A minibinder for a Gimesia Fe2OG dioxygenase domain-containing protein

The site on this target, an Fe2OG dioxygenase domain-containing protein from Gimesia, mixes aromatic rings with acidic and basic side chains, mostly on loops. A binder has to cover nonpolar surface while making up for the water it strips from nearby charges. Here a 63-residue minibinder is mutated step by step, and each candidate is compared with the best design so far, called the baseline. All structures and binding effects come from computer prediction, and none is measured.

Target sequence: MRRIIQLRNFLSKAECTALIERLESEGFREQFSGDRDRVVRARCVYEDRELAQSYWERIQSHVPDLSDTYTDGFSPYPHLHAPLKNFQSCGLNEVLRCYKYLPGEQFRRHEDFAFEWSETRRTFYTVLFYLNDAFTGGETTFDHTMVTPETGLAVIFPHELYHCGNRVETGVKYALRSDVIFEVPPQRLNAG

Starting binder sequence: MSSRERTVRLAFTEPQLRAFAERHGIELPDDLEDINVRARRDGAIFDIFRNDDGDFAVELTVR

Modelled complex:
Amino acid sequence: MRRIIQLRNFLSKAECTALIERLESEGFREQFSGDRDRVVRARCVYEDRELAQSYWERIQSHVPDLSDTYTDGFSPYPHLHAPLKNFQSCGLNEVLRCYKYLPGEQFRRHEDFAFEWSETRRTFYTVLFYLNDAFTGGETTFDHTMVTPETGLAVIFPHELYHCGNRVETGVKYALRSDVIFEVPPQRLNAG
Amino acid sequence: MSSRERTVRLAFTEPQLRAFAERHGIELPDDLEDINVRARRDGAIFDIFRNDDGDFAVELTVR
């Protein structure tokens, strides 16, 4: 079973409050699902290299090597020519995505899409940051684990784990997504 | 026992999608707004579309 890593108090309440205020000034836009369901939450997309670098410096020691996550010798990404062991984590996605859920809103069961700059530079893990917890419902539920939102909690998990954002019953939920970027360093490009 | 299919889900900006398609020899239409393409390359199926977030997406299925 692939691990879901939870880092309590990763962000302070002051950091979370400041970020919510900043993102509200940027504005959220409603998202809609395809032909099956409508997306009933809003999204703010924000590029911030400095913030991503700052969070990376604080989280990197907690990020598992891919060989610790994918132990069965089968790659979930067979289009990649380099062995997974040659990839090293190197940062967080600088495009940050904040999701705002009003009462009655949810995100149905899904896997996350990976972001890929090249076959040697791409994401493997989602990082979610809960920016508040003054709401009911809104848990992040995996097949065998439920993550209860806490202000400042960071959650790291492989993109391919199925999960949902449970319906928010009261209050407003803010969750920020980044992703762990991995790359094959230059000295490993011709290895193997 | 049969091998299991795996589906990889990738998201891209438009320039990233075009670079991805070029690497895999996949022809894209000039206008990507309503893209819905299926291609077969190197034993894999590439489904190219816009995902629920509005990003360009590829679902890559490998046996």

At the start, the binder's first strand makes backbone hydrogen bonds from Arg9 and Ala11 to target Ala114. Several binder side chains gather around target Phe113, while binder Asp52, Asp53 and Asp55 pair with target arginines.

The first candidate has phenylalanine in place of His24 and methionine in place of Leu60, and predicted binding is about the same. Position 24, on the first helix, has no stable target contact with either residue. On the fourth strand, methionine rests against target His79 as leucine does, a swap between flexible nonpolar side chains. Neither mutation is kept.

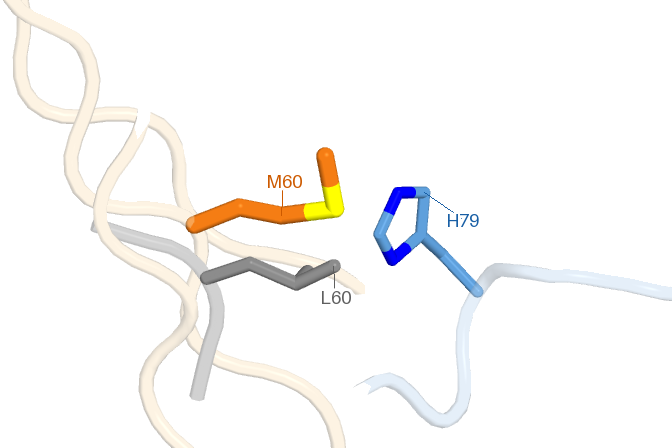
Methionine (orange) in place of binder Leu60 (gray), with target His79 in blue. In every panel, a dashed line is a polar contact in that particular model; the text goes by what most predictions agree on, which may be fewer bonds.

Glutamine in place of Phe20, with tyrosine in place of Asp53, is predicted to weaken binding. On the first helix, Gln20 turns a marginal contact with target Glu116 into a hydrogen bond to its backbone. In the loop, Tyr53 lies against target Phe107 and His110 but gives up the aspartate's salt bridges to Arg41 and Arg43 and hydrogen bonds to Arg43 and Tyr99. Those losses may outweigh the gains, though either mutation could be responsible. The baseline stands.

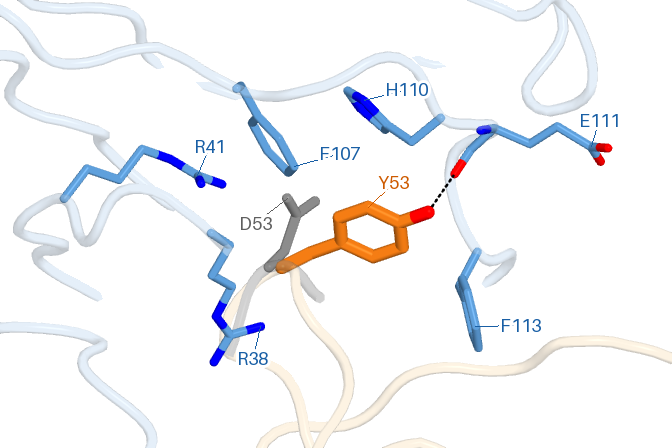
Tyrosine in place of binder Asp53 near target Arg41, Phe107 and His110, with the old binder laid onto the new pose.

With aspartate in place of Glu59, predicted binding hardly moves, and the baseline stays. Both acids only graze target Phe113 from the fourth strand. Binder Arg9 loses its salt bridge to target Glu111 at no evident cost.

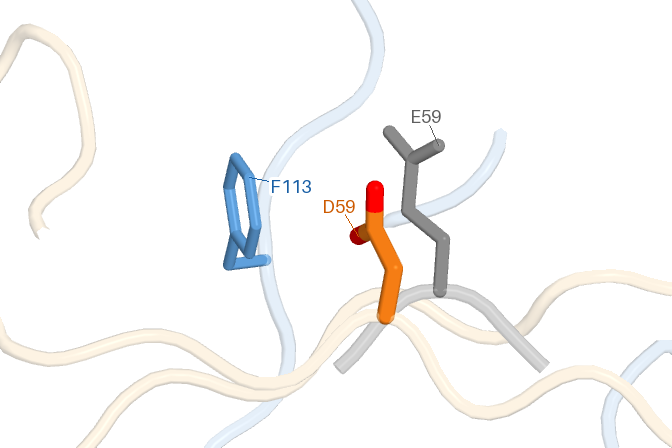
Aspartate in place of binder Glu59, beside target Phe113.

Next come phenylalanine in place of Arg6 and leucine in place of Asp55, a pair that is predicted to weaken binding and is dropped. In the baseline, Arg6 on the first strand brushes target Phe74 and Pro76, while Asp55 on the fourth forms salt bridges with target Arg43 and Arg97. The candidate cannot be placed reliably, so its contacts are unknown. Removing an acid from beside those arginines is a plausible cause, but it is not tested alone.

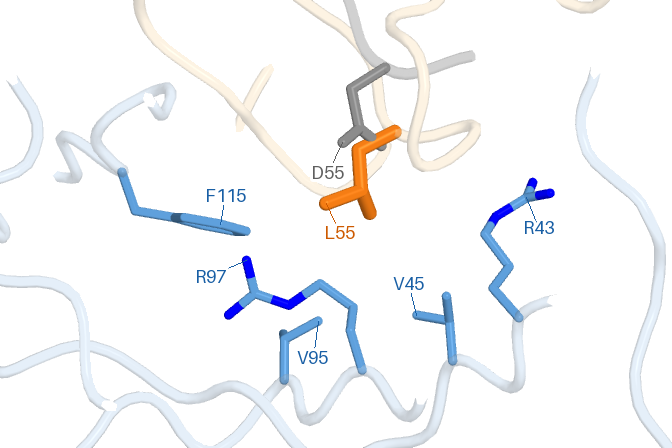
Leucine in place of binder Asp55, near target Arg43, Arg97 and Phe115.

Putting glutamine in place of Val8 and tryptophan in place of Ala11 is also predicted to weaken binding, and neither is retained. On the baseline's first strand, Val8 meets target Tyr77 and His79, and Ala11 fits against target Phe113 and Phe115. No trustworthy binding arrangement emerges for the candidate. Tryptophan may crowd the backbone pairing, or polar glutamine may suit the rings less well than valine.

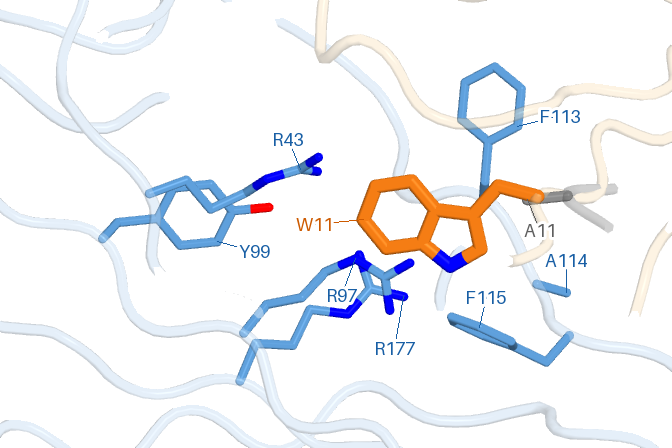
Tryptophan in place of binder Ala11, with target residues including Phe113, Ala114 and Phe115.

Isoleucine in place of Ala57 is predicted to weaken binding, so alanine stays. Its methyl group, on the fourth strand, sits against target Phe113, whereas with isoleucine the binder's position becomes uncertain. This single mutation suggests there is little room for a branched side chain.

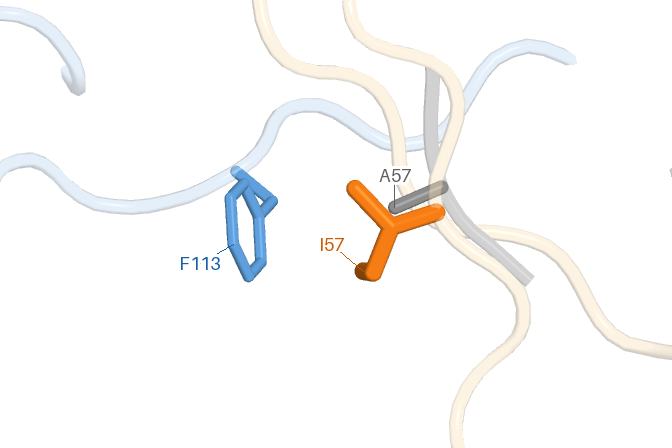
Isoleucine in place of binder Ala57, beside target Phe113.

Asparagine in place of His24 leaves predicted binding essentially unchanged and is not adopted. Neither side chain holds a contact with the target from this helix position.

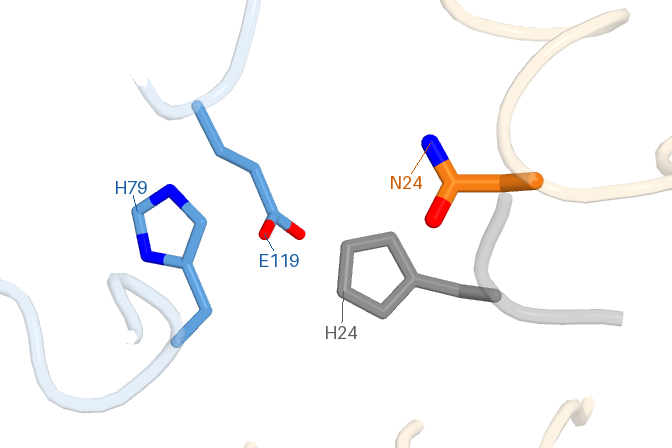
Asparagine in place of binder His24, with target His79 and Glu119.

For methionine in place of Ala57, the prediction is weaker binding, and the baseline holds. Alanine's contact with target Phe113 again gives way to an unreliable pose. Methionine is flexible and unbranched, so size is a likelier shared problem than branching.

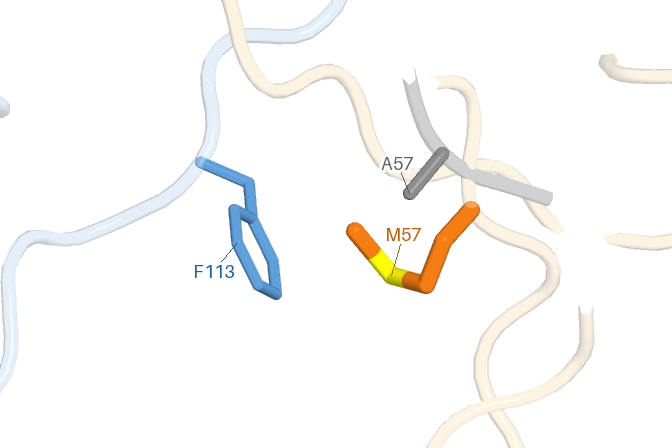
Methionine in place of binder Ala57, beside target Phe113.

Glutamine in place of His24 makes no clear difference to predicted binding. The position still has no lasting target contact. Elsewhere, binder Arg6 gains a hydrogen bond to the backbone of target Ser75, and binder Asp52 meets target Phe107, but these additions bring no evident benefit and the mutation is left behind.

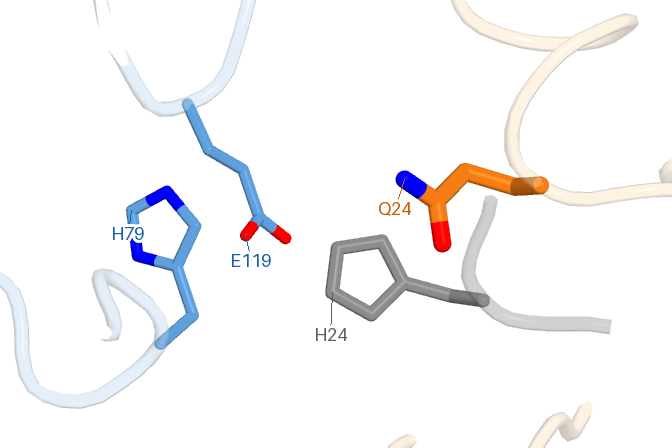
Glutamine in place of binder His24, with target His79 and Glu119.

A candidate with leucine in place of Ala11 is predicted to weaken binding and is set aside. Leucine keeps the contacts with target Phe113 and Phe115 and the backbone bond to Ala114. However, binder Phe49 and Asn51 come away from target Phe113, and binder Asp53 loses its hydrogen bond to target Tyr99. The larger side chain appears to fit at the expense of other parts of the interface.

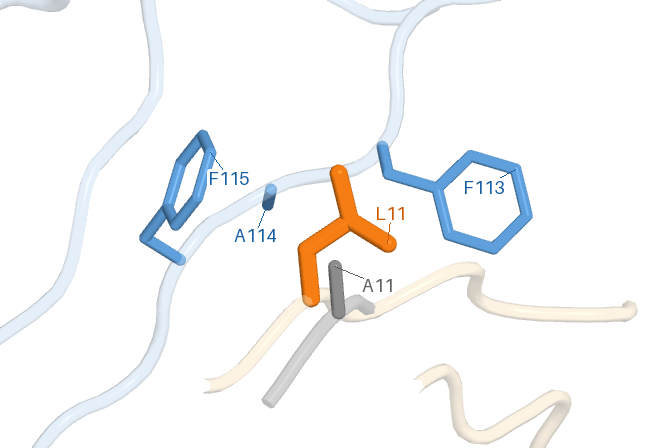
Leucine in place of binder Ala11, against target Phe113, Ala114 and Phe115.

With tryptophan in place of Asp53 and phenylalanine in place of Val62, predicted binding stays level, and the baseline is unchanged. Trp53 loses the salt bridges but keeps the backbone hydrogen bond to target Arg43 and spreads over target Tyr99, Phe107, His110 and Phe113. On the fourth strand, Phe62 leans on target His79, where valine only skims Pro78. Ring contacts may offset the lost charge pairs, so an acid at position 53 seems replaceable, at least in this combination.

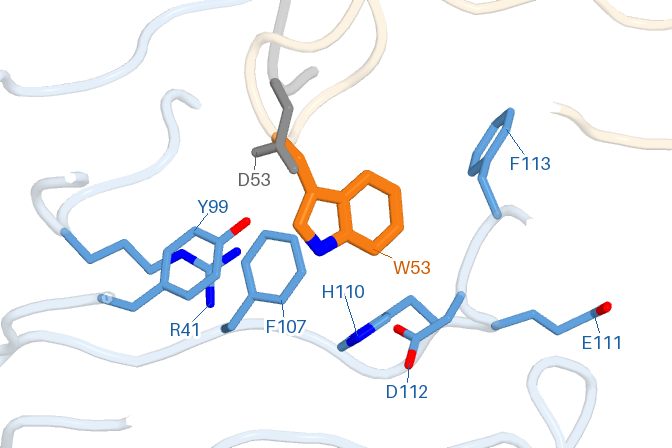
Tryptophan in place of binder Asp53, among target Tyr99, Phe107, His110 and Phe113.

Glutamate in place of Arg40, with phenylalanine in place of Leu60, is predicted to strengthen binding, and both enter the baseline. Position 40, on the second strand, has no stable target contact before or after. Phe60 keeps leucine's partner, target His79, and its flat ring may suit the histidine better. Binder Asp52 and Asp55 also settle against target Phe107 and Arg97 respectively, while binder Asp53 loses its salt bridge to target Arg43. The ring contact is an attractive explanation, but the charge reversal could contribute from a distance.

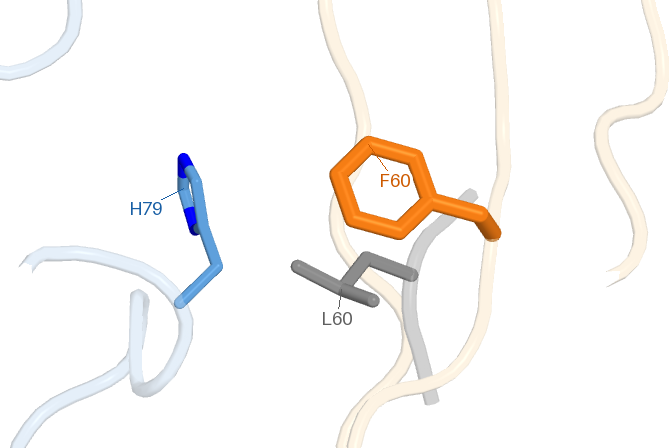
Phenylalanine in place of binder Leu60, beside target His79.

Leucine in place of Val8, with asparagine in place of Gly54, is predicted to weaken binding greatly, and both are discarded. Leu8 keeps valine's contact with target His79 and adds Tyr77. On the fourth strand, Asn54 loses glycine's backbone hydrogen bond to target Arg43 and scarcely reaches target Gln31. Binder Arg4 and Arg23 gain contacts, while binder Arg6, Thr13 and Asp55 lose packing. Glycine may permit a backbone shape or close approach that asparagine disturbs, although the two mutations cannot be separated.

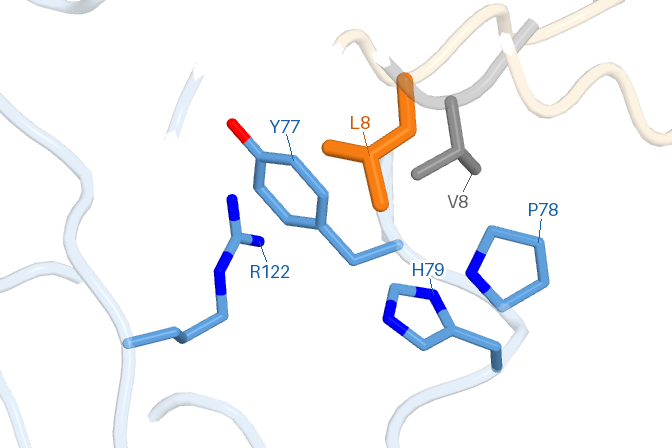
Leucine in place of binder Val8, near target Tyr77, Pro78, His79 and Arg122.

Valine in place of Leu32 has little effect on predicted binding and is not carried forward. This loop position makes no steady contact with the target either way, though binder Asp55 loses its packing against target Arg97.

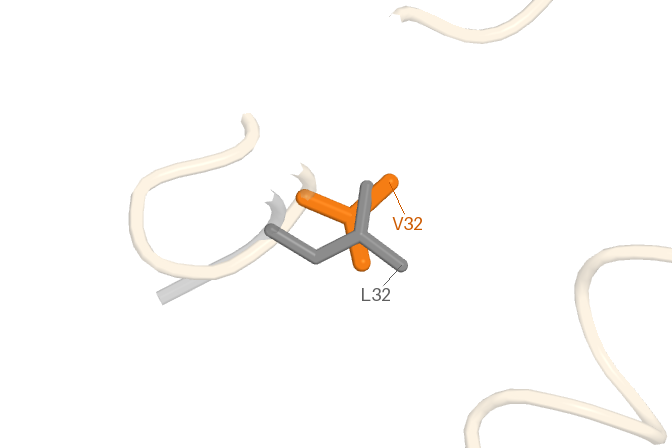
Valine in place of binder Leu32, with no target residue close enough to draw.

Proline in place of Leu32 and glutamine in place of Phe60 are together predicted to weaken binding, so the baseline remains. Position 32 stays out of contact, while Gln60 makes only a glancing approach to target His79, which phenylalanine lies against. Binder Val62 also leaves that histidine, and binder Arg6 loses its polar links to target Pro76 and Glu111. This fits a preference for nonpolar bulk at position 60, but proline could also distort its loop.

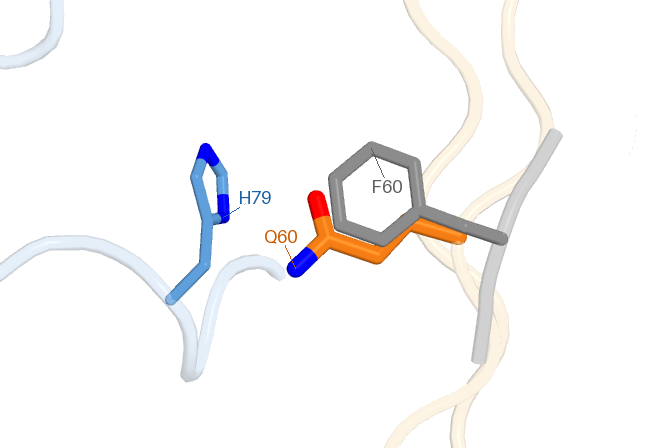
Glutamine in place of binder Phe60, beside target His79.

With histidine in place of Arg6 and alanine in place of Arg9, binding is predicted to weaken, and the arginines stay. In the baseline, both form salt bridges with target Glu111. His6 still touches target Pro78 but loses Pro76 and Glu111. Ala9 keeps its contact with target Phe113 and its backbone bond to Ala114, but cannot pair with the acid. Since the Arg9 bridge disappears harmlessly in an earlier candidate, the cost may lie in losing both bridges or the hold on Pro76.

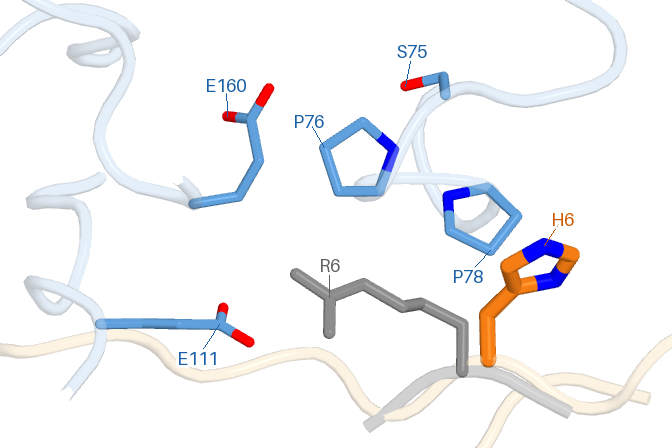
Histidine in place of binder Arg6, near target Pro76, Pro78 and Glu111.

Glycine in place of Gln16 is predicted to strengthen binding greatly, and it joins the baseline. Either residue, on the first helix, only brushes target Trp117. The changes appear along the binder's first strand: Arg9 lies against target Glu111, and Leu10 moves from target Glu116 to Tyr77 and His79, while Arg6 and Val8 lose contact with target Pro78 and His79 respectively. Removing the side chain may let the binder settle differently, but the contacts do not explain so large a gain.

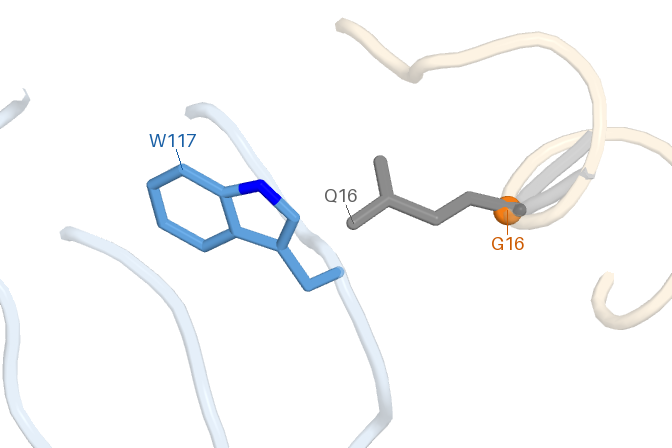
Glycine in place of binder Gln16 near target Trp117, with the old binder laid onto the new pose.

Tyrosine in place of Val62 gives much the same predicted binding, and valine is kept. Both rest on target Pro78, so the larger ring seems to add little.

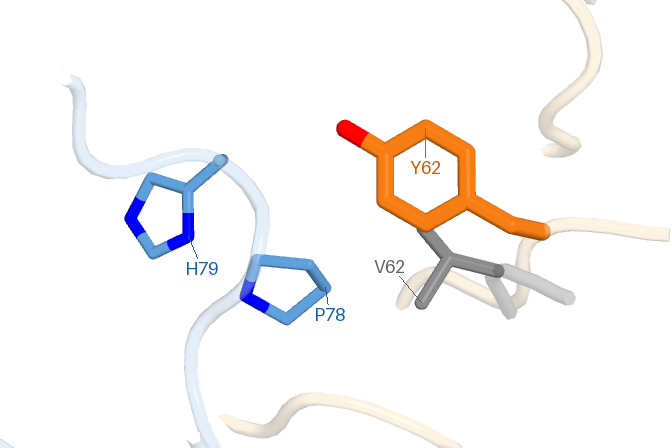
Tyrosine in place of binder Val62, near target Pro78 and His79.

The best design overall carries glycine in place of Gln16, glutamate in place of Arg40 and phenylalanine in place of Leu60. It is predicted to bind far more strongly than the start, and its interface is modelled with confidence.

Final binder sequence: MSSRERTVRLAFTEPGLRAFAERHGIELPDDLEDINVRAERDGAIFDIFRNDDGDFAVEFTVR

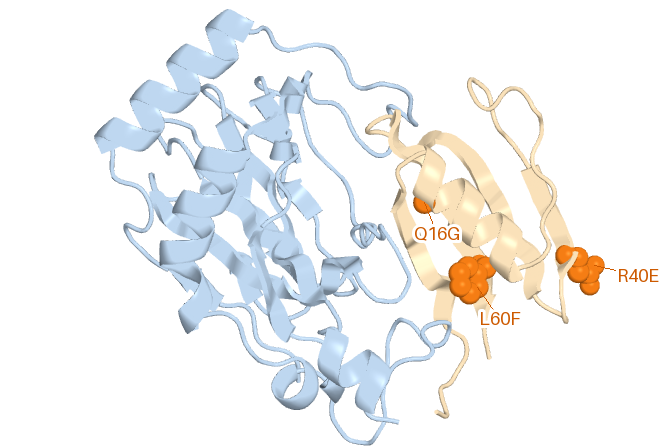
The whole final complex, with the target pale blue, the binder pale orange and the side chains that differ from the start as orange spheres.

For this target, the predictions favor a binder strand whose backbone pairs with target Ala114 and Glu116, here through Arg9 and Ala11. On that strand, Arg6 and Arg9 supply positive charge for target Glu111, and nonpolar Val8 and Leu10 cover the target loop from Tyr77 to His79. Binder Phe49, Asn51, Ala57 and Glu59 surround target Phe113. Alanine is favored at binder positions 11 and 57, where every larger replacement tried fares worse.

The predictions also favor glycine at binder position 16. On the less direct evidence of paired mutations, they favor a nonpolar side chain at 60 against target His79, with phenylalanine in the best design, along with glycine at 54 and an acid at 55 facing target Arg97. Binder Asp52 and Asp53 meet target arginines too, though tryptophan at 53 is tolerated in one pairing. Binder positions 24 and 62 offer little gain among the residues tried. The changes to avoid are added bulk at 11 or 57, a polar residue at 60, and removing both arginines that face target Glu111.